# Side-chain replacements in a minibinder against the YopE regulator

The binder covered a face of the *Yersinia enterocolitica* YopE regulator built from strands and adjoining loops, where hydrophobic side chains lay among histidines and acidic residues. The 75-residue minibinder met it with an N-terminal loop and two helices.

Target sequence: MYSFEQAITQLFQQLSLSIPDTIEPVIGVKVGEFACHITEHPVGQILMFTLPSLDNNNEKETLLSHNIFSQDILKPILSWDEVGGHPVLWNRQPLNNLDNNSLYTQLEMLVQGAERLQTSSLISPPRSFS

Starting binder: MPLDTFSLEEKKRSRFYIYLLLGLEILQLKREIEEAENSKFYKDWQIAKLKQKLKNTIKNAKRYRKRLREYGVKV

The two are predicted to dock like this:
Amino acid sequence: MYSFEQAITQLFQQLSLSIPDTIEPVIGVKVGEFACHITEHPVGQILMFTLPSLDNNNEKETLLSHNIFSQDILKPILSWDEVGGHPVLWNRQPLNNLDNNSLYTQLEMLVQGAERLQTSSLISPPRSFS
Amino acid sequence: MPLDTFSLEEKKRSRFYIYLLLGLEILQLKREIEEAENSKFYKDWQIAKLKQKLKNTIKNAKRYRKRLREYGVKV
């Protein structure tokens, strides 16, 4: 069973980032322009999220259609945080699932989701192979 | 894509965002518990499980609130 600290250490090694002496309860990684937040909540699960910038004229049907069911468990969910007044893009997995889906994969899926939400960069090629 | 870690100010903001998200979860859990208690189709163990989630989430939110207050953030 992985601890949060062990999982973050492995992630930072995979990203070639310096591992801090103390792993705080919330960890942040900037991937390009996206500020990604990583924490353990509830106990035993890794929550990752980013706060995408959306236009004032966003369509609720379009935002809801983003959340159509997917075969990929790590596909991020787009939600509205009514307490904070911001959209939130997030995904989650159990710590005991890291042998199947690494934190690197979870972060990559989050960033790919954030890229797809950008309204002005529709021509950018996908990062996947082929 | 370039990779970097958070600055001190970004770490403070990150904790603030988590605190707000936990607040939203607390509101939703309270609503779900109220609905479950008014339904005869919910078993006692299911309601107890929801109440434990609420208790744990409140505890987690209080830890973030304490840290934010140490930074001088009004919460």
């Amino acid at each position: 069973m992985y601890s949060f600290e062990q999982a973050i250490t492995q992630l930072f090694q995979q990203l070639s980032l310096s591992i801090p002496d103390t792993i705080e309860p919330v960890i942040g990684v900037k991937v390009g322009e996206f500020a990604c937040h990583i924490t353990e909540h509830p106990v035993g699960q890794i929550l990752m999220f980013t706060l995408p910038s959306l236009d004032n004229n966003n369509e609720k049907e379009t935002l809801l259609s983003h959340n159509i069911f997917s075969q990929d468990i790590l596909k991020p969910i787009l939600s509205w945080d009514e307490v904070g007044g911001h959209p939130v893009l997030w995904n989650r997995q159990p710590l005991n699932n890291l042998d199947n889906n690494s934190l690197y994969t979870q972060l990559e899926m989050l960033v790919q989701g954030a890229e797809r939400l950008q309204t002005s960069s529709l021509i950018s090629p996908p990062r996947s192979f082929s | 894509m370039p990779l970097d870690t958070f600055s001190l100010e970004e770490k403070k903001r990150s904790r603030f965002y988590i605190y707000l998200l936990l607040g939203l979860e607390i509101l939703q859990l309270k609503r779900e518990i109220e609905e479950a208690e008014n339904s005869k189709f919910y078993k006692d163990w299911q309601i107890a499980k929801l109440k434990q989630k609420l208790k744990n989430t409140i505890k987690n939110a209080k830890r973030y609130r304490k840290r934010l207050r140490e930074y001088g953030v009004k919460v």

All structures and effects on binding were computed predictions, and none was measured. Each mutant was made from and compared with the best design so far, called the reference. Residues belong to the binder unless identified as the target's.

## Arg15 to Phe

The predicted binding call for phenylalanine in place of Arg15 was essentially no change. This first-helix position traded a salt bridge with target Glu24 for packing against target Glu24, Pro25 and Val26, perhaps an even exchange. Arginine stayed.

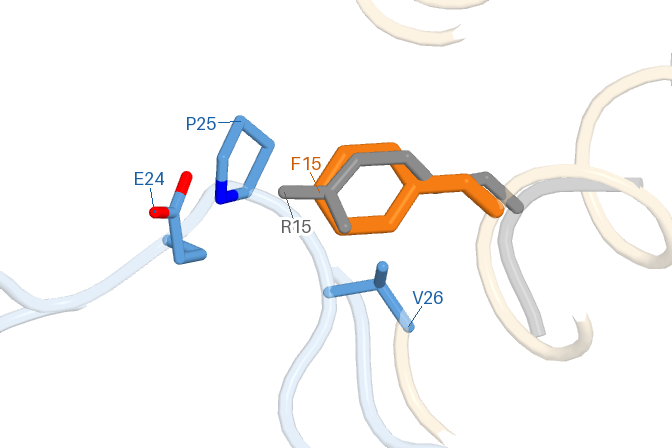
Phenylalanine in place of Arg15 beside target Glu24, Pro25 and Val26, with the old side chain gray, the new one orange and target residues blue. In every panel, a dashed line is a polar contact in that particular model; the text goes by what most predictions agree on, which may be fewer bonds.

## Tyr64 to Ile

Isoleucine in place of Tyr64 was evaluated, and the computed call was unfavorable. The second-helix tyrosine had hydrogen-bonded to target Thr39. Isoleucine, shorter and without a hydroxyl, only grazed target Pro25 and Val26, which may explain the cost in this background.

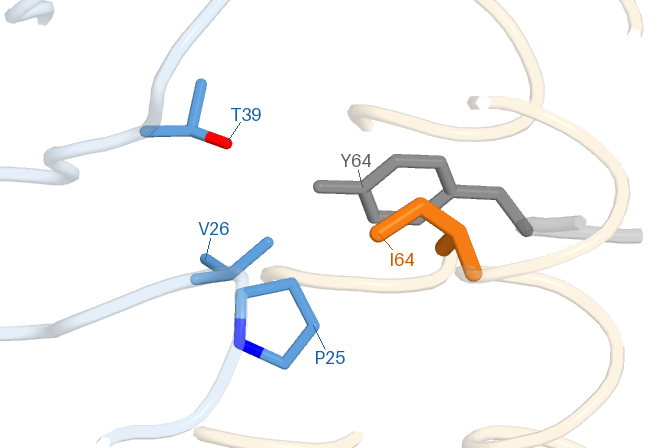
Isoleucine in place of Tyr64, with target Pro25, Val26 and Thr39.

## Met1 to Asn, Tyr17 to Phe, Leu21 to Gln

For asparagine in place of Met1, phenylalanine in place of Tyr17 and glutamine in place of Leu21, binding was expected to fall sharply. No reliable pose emerged. Met1 had rested against target Val31 and Val111, and Leu21 against target Phe49, so polar amides may have suited these greasy patches poorly.

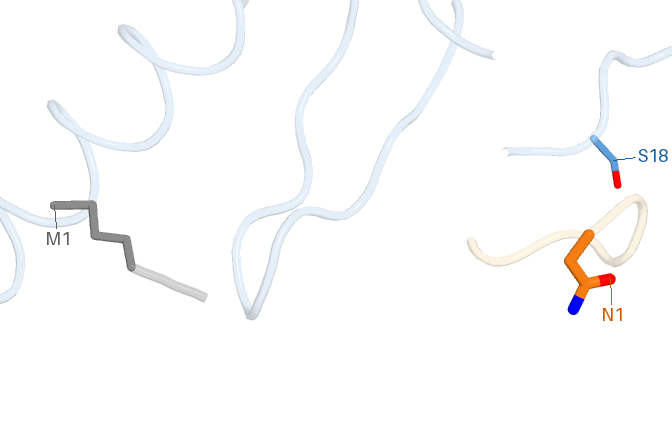
Asparagine in place of Met1 near target Ser18, with the old binder laid onto the new pose.

## Leu3 to Tyr, Ile18 to Phe, Leu27 to Phe

With tyrosine in place of Leu3 and phenylalanine in place of both Ile18 and Leu27, predicted binding seemed level with the reference. Tyr3 added hydrogen bonds to target Tyr104 and Glu108, Phe18 reached target His41, and Phe27 remained peripheral. Met1 lost target Val111 and Glu115, possibly offsetting those gains. None was kept.

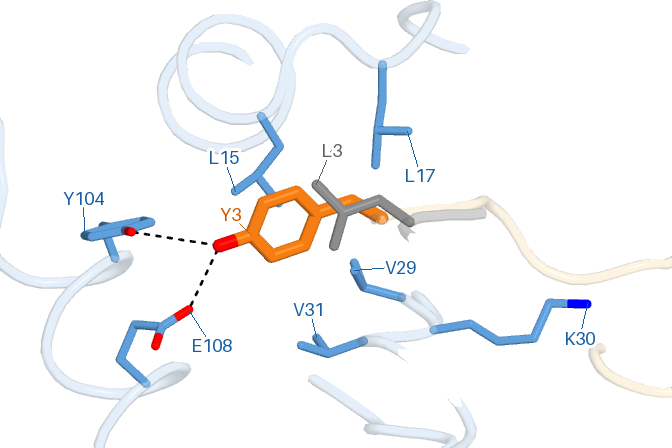
Tyrosine in place of Leu3, with target Leu15, Leu17, Val31, Tyr104 and Glu108.

## Phe6 to Tyr, Leu21 to Gln, Leu24 to Thr

With tyrosine in place of Phe6, glutamine in place of Leu21 and threonine in place of Leu24, modelled binding went far down. The pose was too uncertain to read. All three added polarity at packing positions in the loop and first helix, and their effects could not be separated.

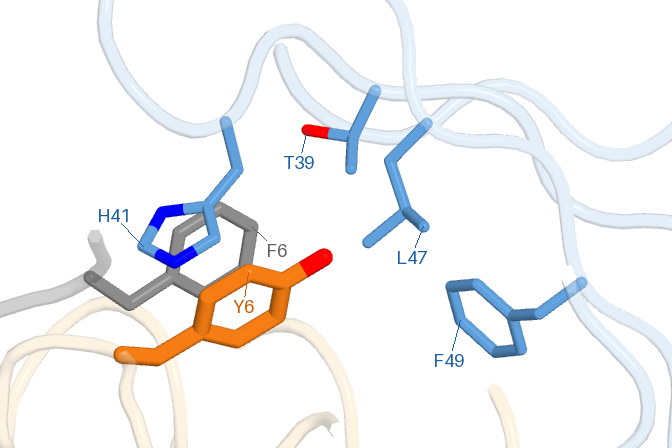
Tyrosine in place of Phe6, with the old binder laid onto the new pose near target Thr39, His41, Leu47 and Phe49.

## Phe6 to Leu

The predicted call for leucine in place of Phe6 was a large loss. The ring had lain across target Gly28, Val29, Lys30, Ala35 and His37, and the mutant could not be placed with confidence. Hydrophobicity alone was apparently insufficient, perhaps because branched leucine fitted these strands poorly.

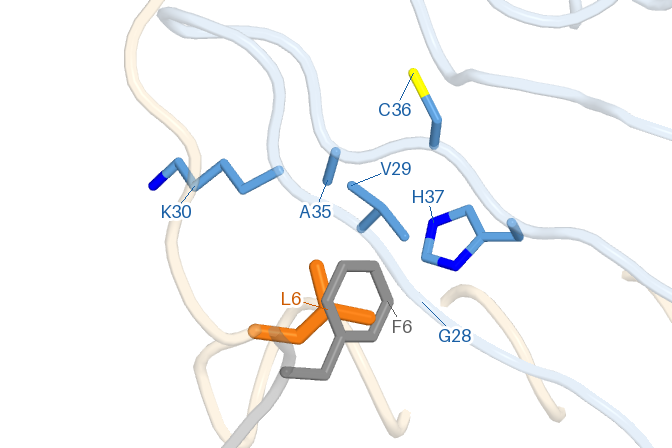
Leucine in place of Phe6, with target Gly28, Val29, Lys30, Ala35 and His37.

## Tyr17 to Phe

Phenylalanine in place of Tyr17 drew an unfavorable prediction. The first-helix ring still sat against target His37, Phe49 and Leu51. The hydroxyl seemed to matter, although the contacts did not show why.

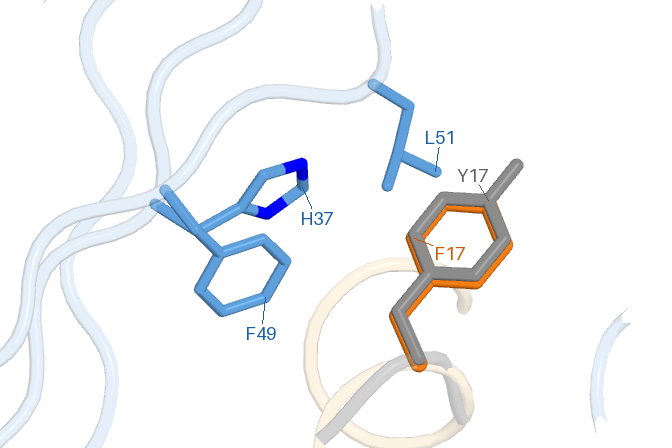
Phenylalanine in place of Tyr17, with target His37, Phe49 and Leu51.

## Asp4 to Glu, Thr5 to Asp, Phe6 to Tyr

For glutamate in place of Asp4, aspartate in place of Thr5 and tyrosine in place of Phe6, binding was expected to drop steeply. There was no dependable pose. Asp4 had paired backbones with target Lys30, and Thr5 had touched target Phe12. A charge beside that ring, or the new hydroxyl, might have unsettled the loop.

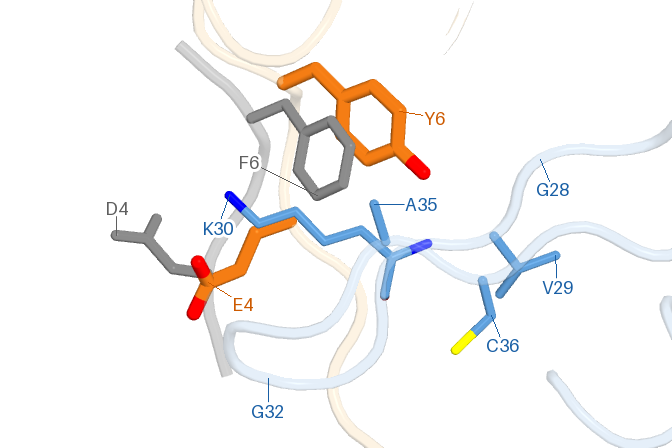
Tyrosine in place of Phe6 and glutamate in place of Asp4, with the old binder laid onto the new pose near target Gly28, Lys30 and Ala35.

## Ile18 to Phe, Leu20 to Ser, Leu24 to Thr

With phenylalanine in place of Ile18, serine in place of Leu20 and threonine in place of Leu24, predicted binding was higher than for the reference. Phe18 kept target Val26, Thr39 and Phe49 and added target His41. Where the leucines had only packed, Ser20 and Thr24 hydrogen-bonded to target Asp81, and Thr24 also to the backbone of target Glu82 and Val83. Small hydroxyl groups plausibly suited this acidic loop, but the gain belonged to the set. All three were carried forward.

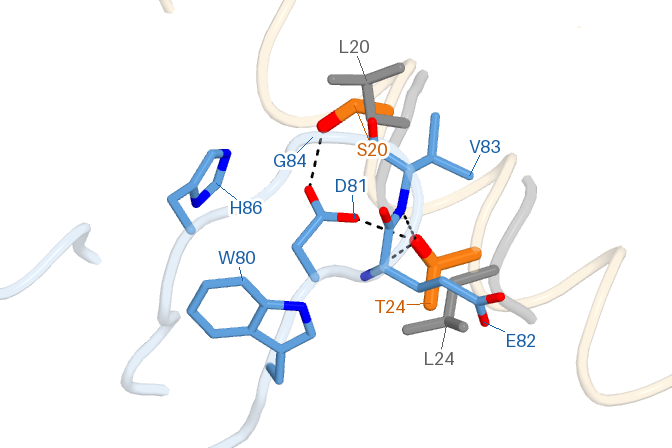
Threonine in place of Leu24 and serine in place of Leu20, with target Asp81, Glu82, Val83 and Gly84.

## Asp4 to Glu, Phe18 to Leu, Leu21 to Tyr

With glutamate in place of Asp4, leucine in place of Phe18 and tyrosine in place of Leu21, computed binding went down sharply. Glu4 gained a salt bridge with target Lys30, but Leu18 lost target His41. Tyr21, possibly too bulky, kept none of leucine's contacts with target Phe49, Asp81 and Val88.

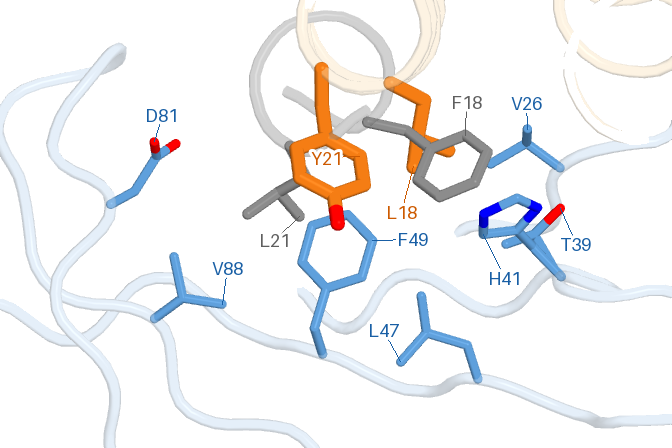
Leucine in place of Phe18 and tyrosine in place of Leu21, with target His41, Phe49, Asp81 and Val88.

## Ser14 to Ala, Phe18 to Leu, Leu27 to Ala

The predicted call for alanine in place of both Ser14 and Leu27, with leucine in place of Phe18, was a loss. Ala14 touched target His37 without serine's hydrogen bond, and Leu18 fell short of target His41. Position 27 had scarcely met the target, making the other two likelier causes.

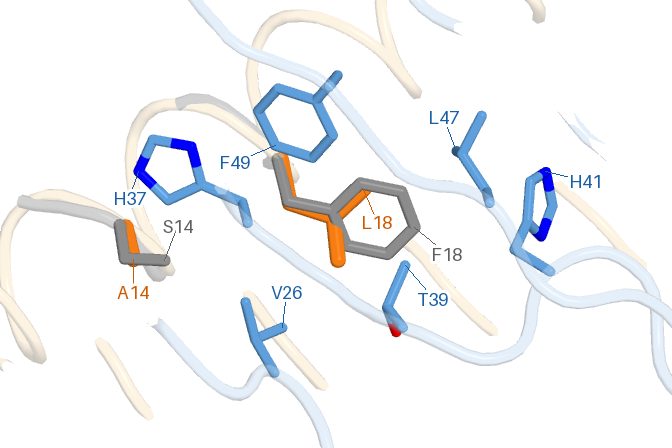
Leucine in place of Phe18 and alanine in place of Ser14, with target Val26, His37, His41 and Phe49.

## Pro2 to Leu, Phe6 to Ser, Phe18 to Ile

Leucine in place of Pro2, serine in place of Phe6 and isoleucine in place of Phe18 drew a strongly unfavorable prediction. Ser6 made no lasting contact, and Ile18 lost target His41. The loop appeared to slip, as position 2 moved its backbone hydrogen bond from target Gly32 to Lys30 and Leu3 left target Leu15 and Val31.

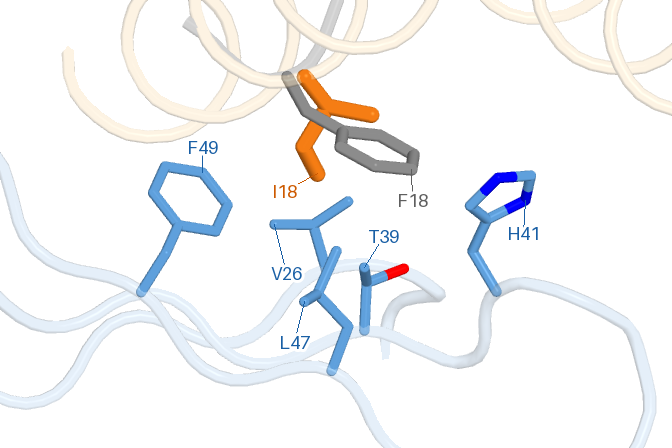
Isoleucine in place of Phe18, with target Val26, Thr39, His41 and Phe49.

## Arg15 to Ile

For isoleucine in place of Arg15, binding was expected to rise slightly. The salt bridge with target Glu24 gave way to packing against target Glu24, Pro25 and Val26, while Tyr17 gained a hydrogen bond to target Asp81. Phenylalanine had covered the same three residues without benefit, so either compact shape or the changed background may have mattered. Ile15 entered the reference.

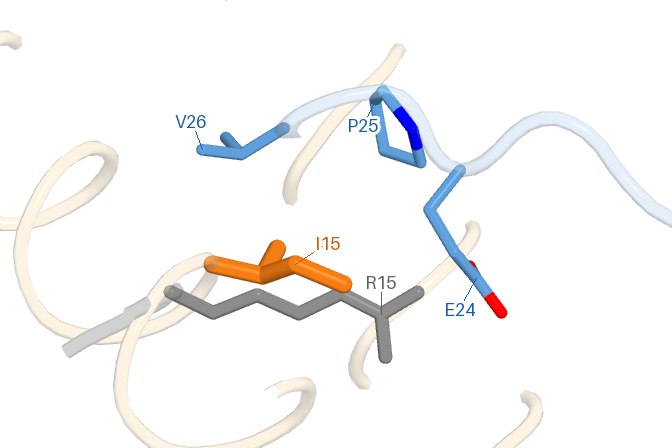
Isoleucine in place of Arg15, with target Glu24, Pro25 and Val26.

## Ser14 to Ala, Asn60 to Gln, Tyr71 to Leu

With alanine in place of Ser14, glutamine in place of Asn60 and leucine in place of Tyr71, predicted binding seemed lower than for the reference. Gln60 preserved hydrogen bonds to target His41 and the backbone of target Glu40. Those from Ser14 to target His37 and from Tyr71 to target Glu24 disappeared, and either loss could have contributed.

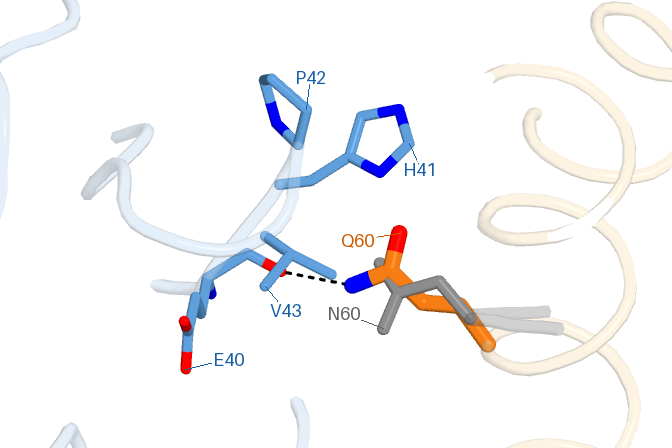
Glutamine in place of Asn60, with target Glu40 and His41.

## Met1 to Asn, Phe6 to Tyr, Tyr71 to Leu

With asparagine in place of Met1, tyrosine in place of Phe6 and leucine in place of Tyr71, modelled binding went down steeply. Asn1 hydrogen-bonded to target Glu115 but lost target Val111, and Leu71 left target Glu24. Tyr6 kept the ring's packing and added hydrogen bonds to target Cys36 and His37, so the contacts poorly explained so large a drop.

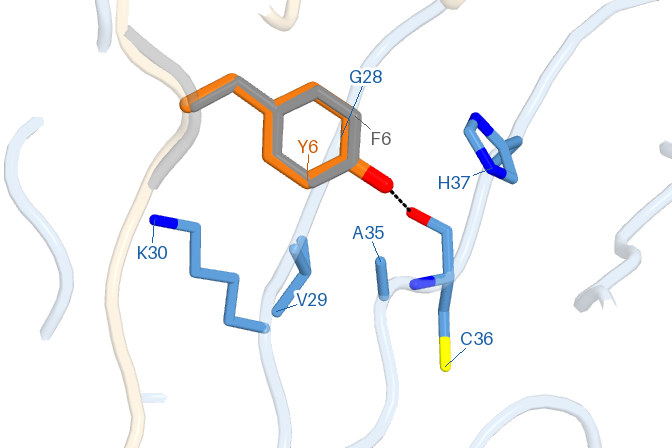
Tyrosine in place of Phe6, with target Gly28, Lys30, Cys36 and His37.

## Met1 to Leu, Tyr64 to Ile, Tyr71 to Leu

The predicted call for leucine in place of both Met1 and Tyr71, with isoleucine in place of Tyr64, was a slight gain. Leu1 kept only target Val31 and Gly32, and both tyrosines' hydrogen bonds vanished. However, Pro2, Thr5 and Tyr17 gained packing against target Gly32, Leu17 and His37, respectively. Since Ile64 alone had been unfavorable earlier, its effect probably depended on context. All three were carried forward.

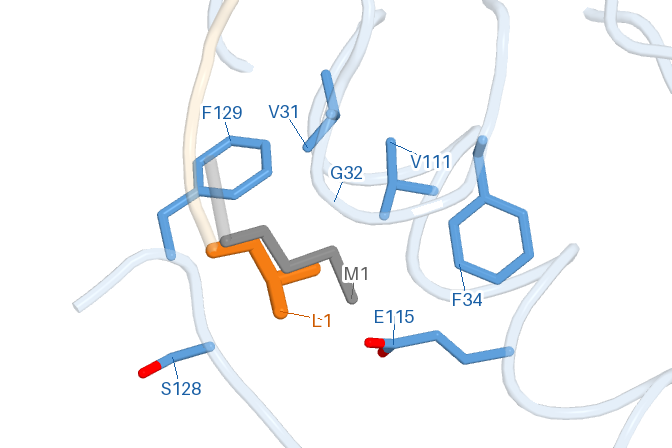
Leucine in place of Met1, with target Val31, Gly32, Val111 and Glu115.

## Leu1 to Tyr, Pro2 to Gln, Arg31 to His

Tyrosine in place of Leu1, glutamine in place of Pro2 and histidine in place of Arg31 were evaluated together, and the computed call was neutral. Tyr1 reached target Val111 and Glu115, and both loop residues hydrogen-bonded to the target's C-terminal tail. Losing the salt bridge from Arg31 to target Glu82 may have cancelled any benefit. The reference stood.

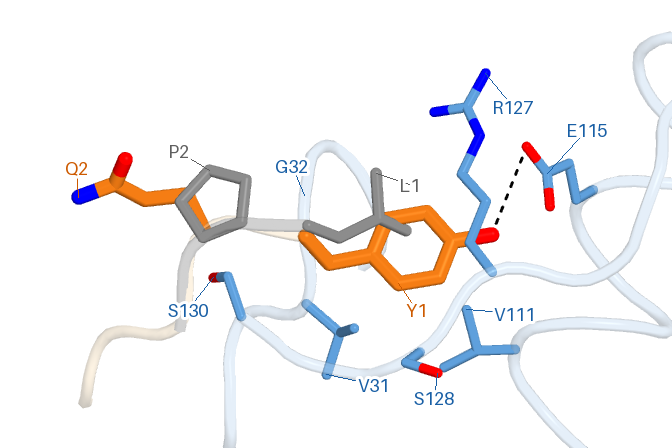
Tyrosine in place of Leu1 and glutamine in place of Pro2, with target Gly32, Glu115, Ser128 and Ser130.

## Leu1 to Tyr, Phe18 to Leu, Thr24 to Lys

For tyrosine in place of Leu1, leucine in place of Phe18 and lysine in place of Thr24, binding was expected to fall greatly. Tyr1 again hydrogen-bonded to target Glu115, but Leu18 lost target His41 and Phe49. Lys24 gave up threonine's hydrogen bonds and merely lay against target Val83, suggesting that positive charge was no substitute at this acidic loop.

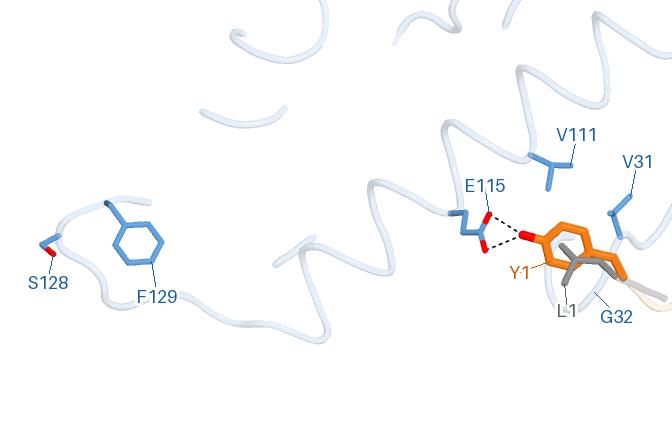
Tyrosine in place of Leu1, with target Val31, Gly32, Val111 and Glu115.

## Phe6 to Gln

Predicted binding with glutamine in place of Phe6 seemed about level with the reference. Gln6 exchanged the ring's broad coverage for packing against target Gly28 and a hydrogen bond to its backbone, while Pro2 lost target Gly32. That new bond, impossible for a leucine side chain, may have compensated, or the later background may have been more tolerant. Phe6 stayed.

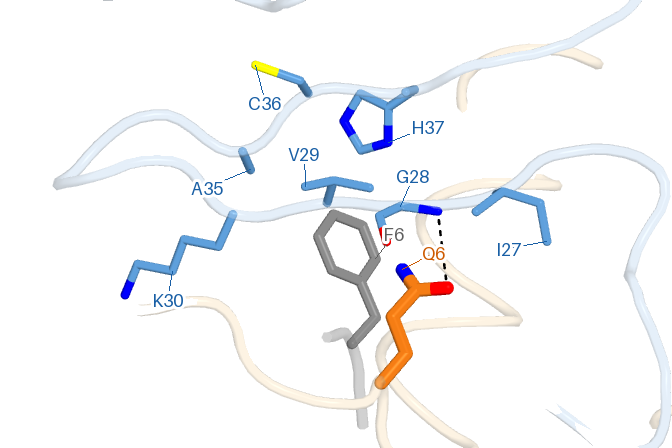
Glutamine in place of Phe6, with target Gly28, Val29, Lys30 and His37.

## The best design and what the target favored

The best design carried Leu1, Ile15, Phe18, Ser20, Thr24, Ile64 and Leu71. Its predicted binding ranked far above that of the start, and its interface was modelled with confidence.

Final binder: LPLDTFSLEEKKRSIFYFYSLLGTEILQLKREIEEAENSKFYKDWQIAKLKQKLKNTIKNAKRIRKRLRELGVKV

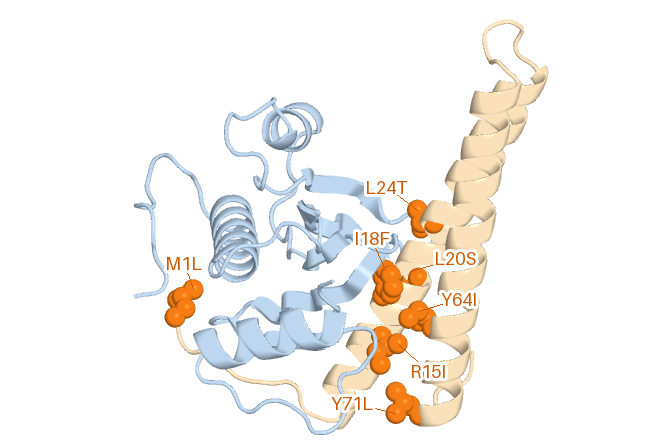
The final complex, with the target pale blue, the binder pale orange and side chains that differ from the start as orange spheres.

The predictions favored a hydrophobic center on the first helix, with Tyr17, Phe18 and Leu21 around target Phe49. Small hydroxyl side chains flanked it, Ser14 at target His37 and Ser20 and Thr24 at the loop around target Asp81. Of these, only Tyr17 was tested alone. Isoleucine at position 15 was slightly preferred to arginine.

In the N-terminal loop, the favored designs paired backbones with target Lys30 and Gly32 and laid Phe6 across the strands. Glutamine was tolerated at position 6 in the final background, whereas every mutant with leucine, serine or tyrosine there ranked far lower. The predictions also disfavored phenylalanine at 17 and combinations containing alanine at 14, leucine at 18, glutamine or tyrosine at 21, or lysine at 24. Extra contacts at the edge of the site did not reliably raise predicted binding.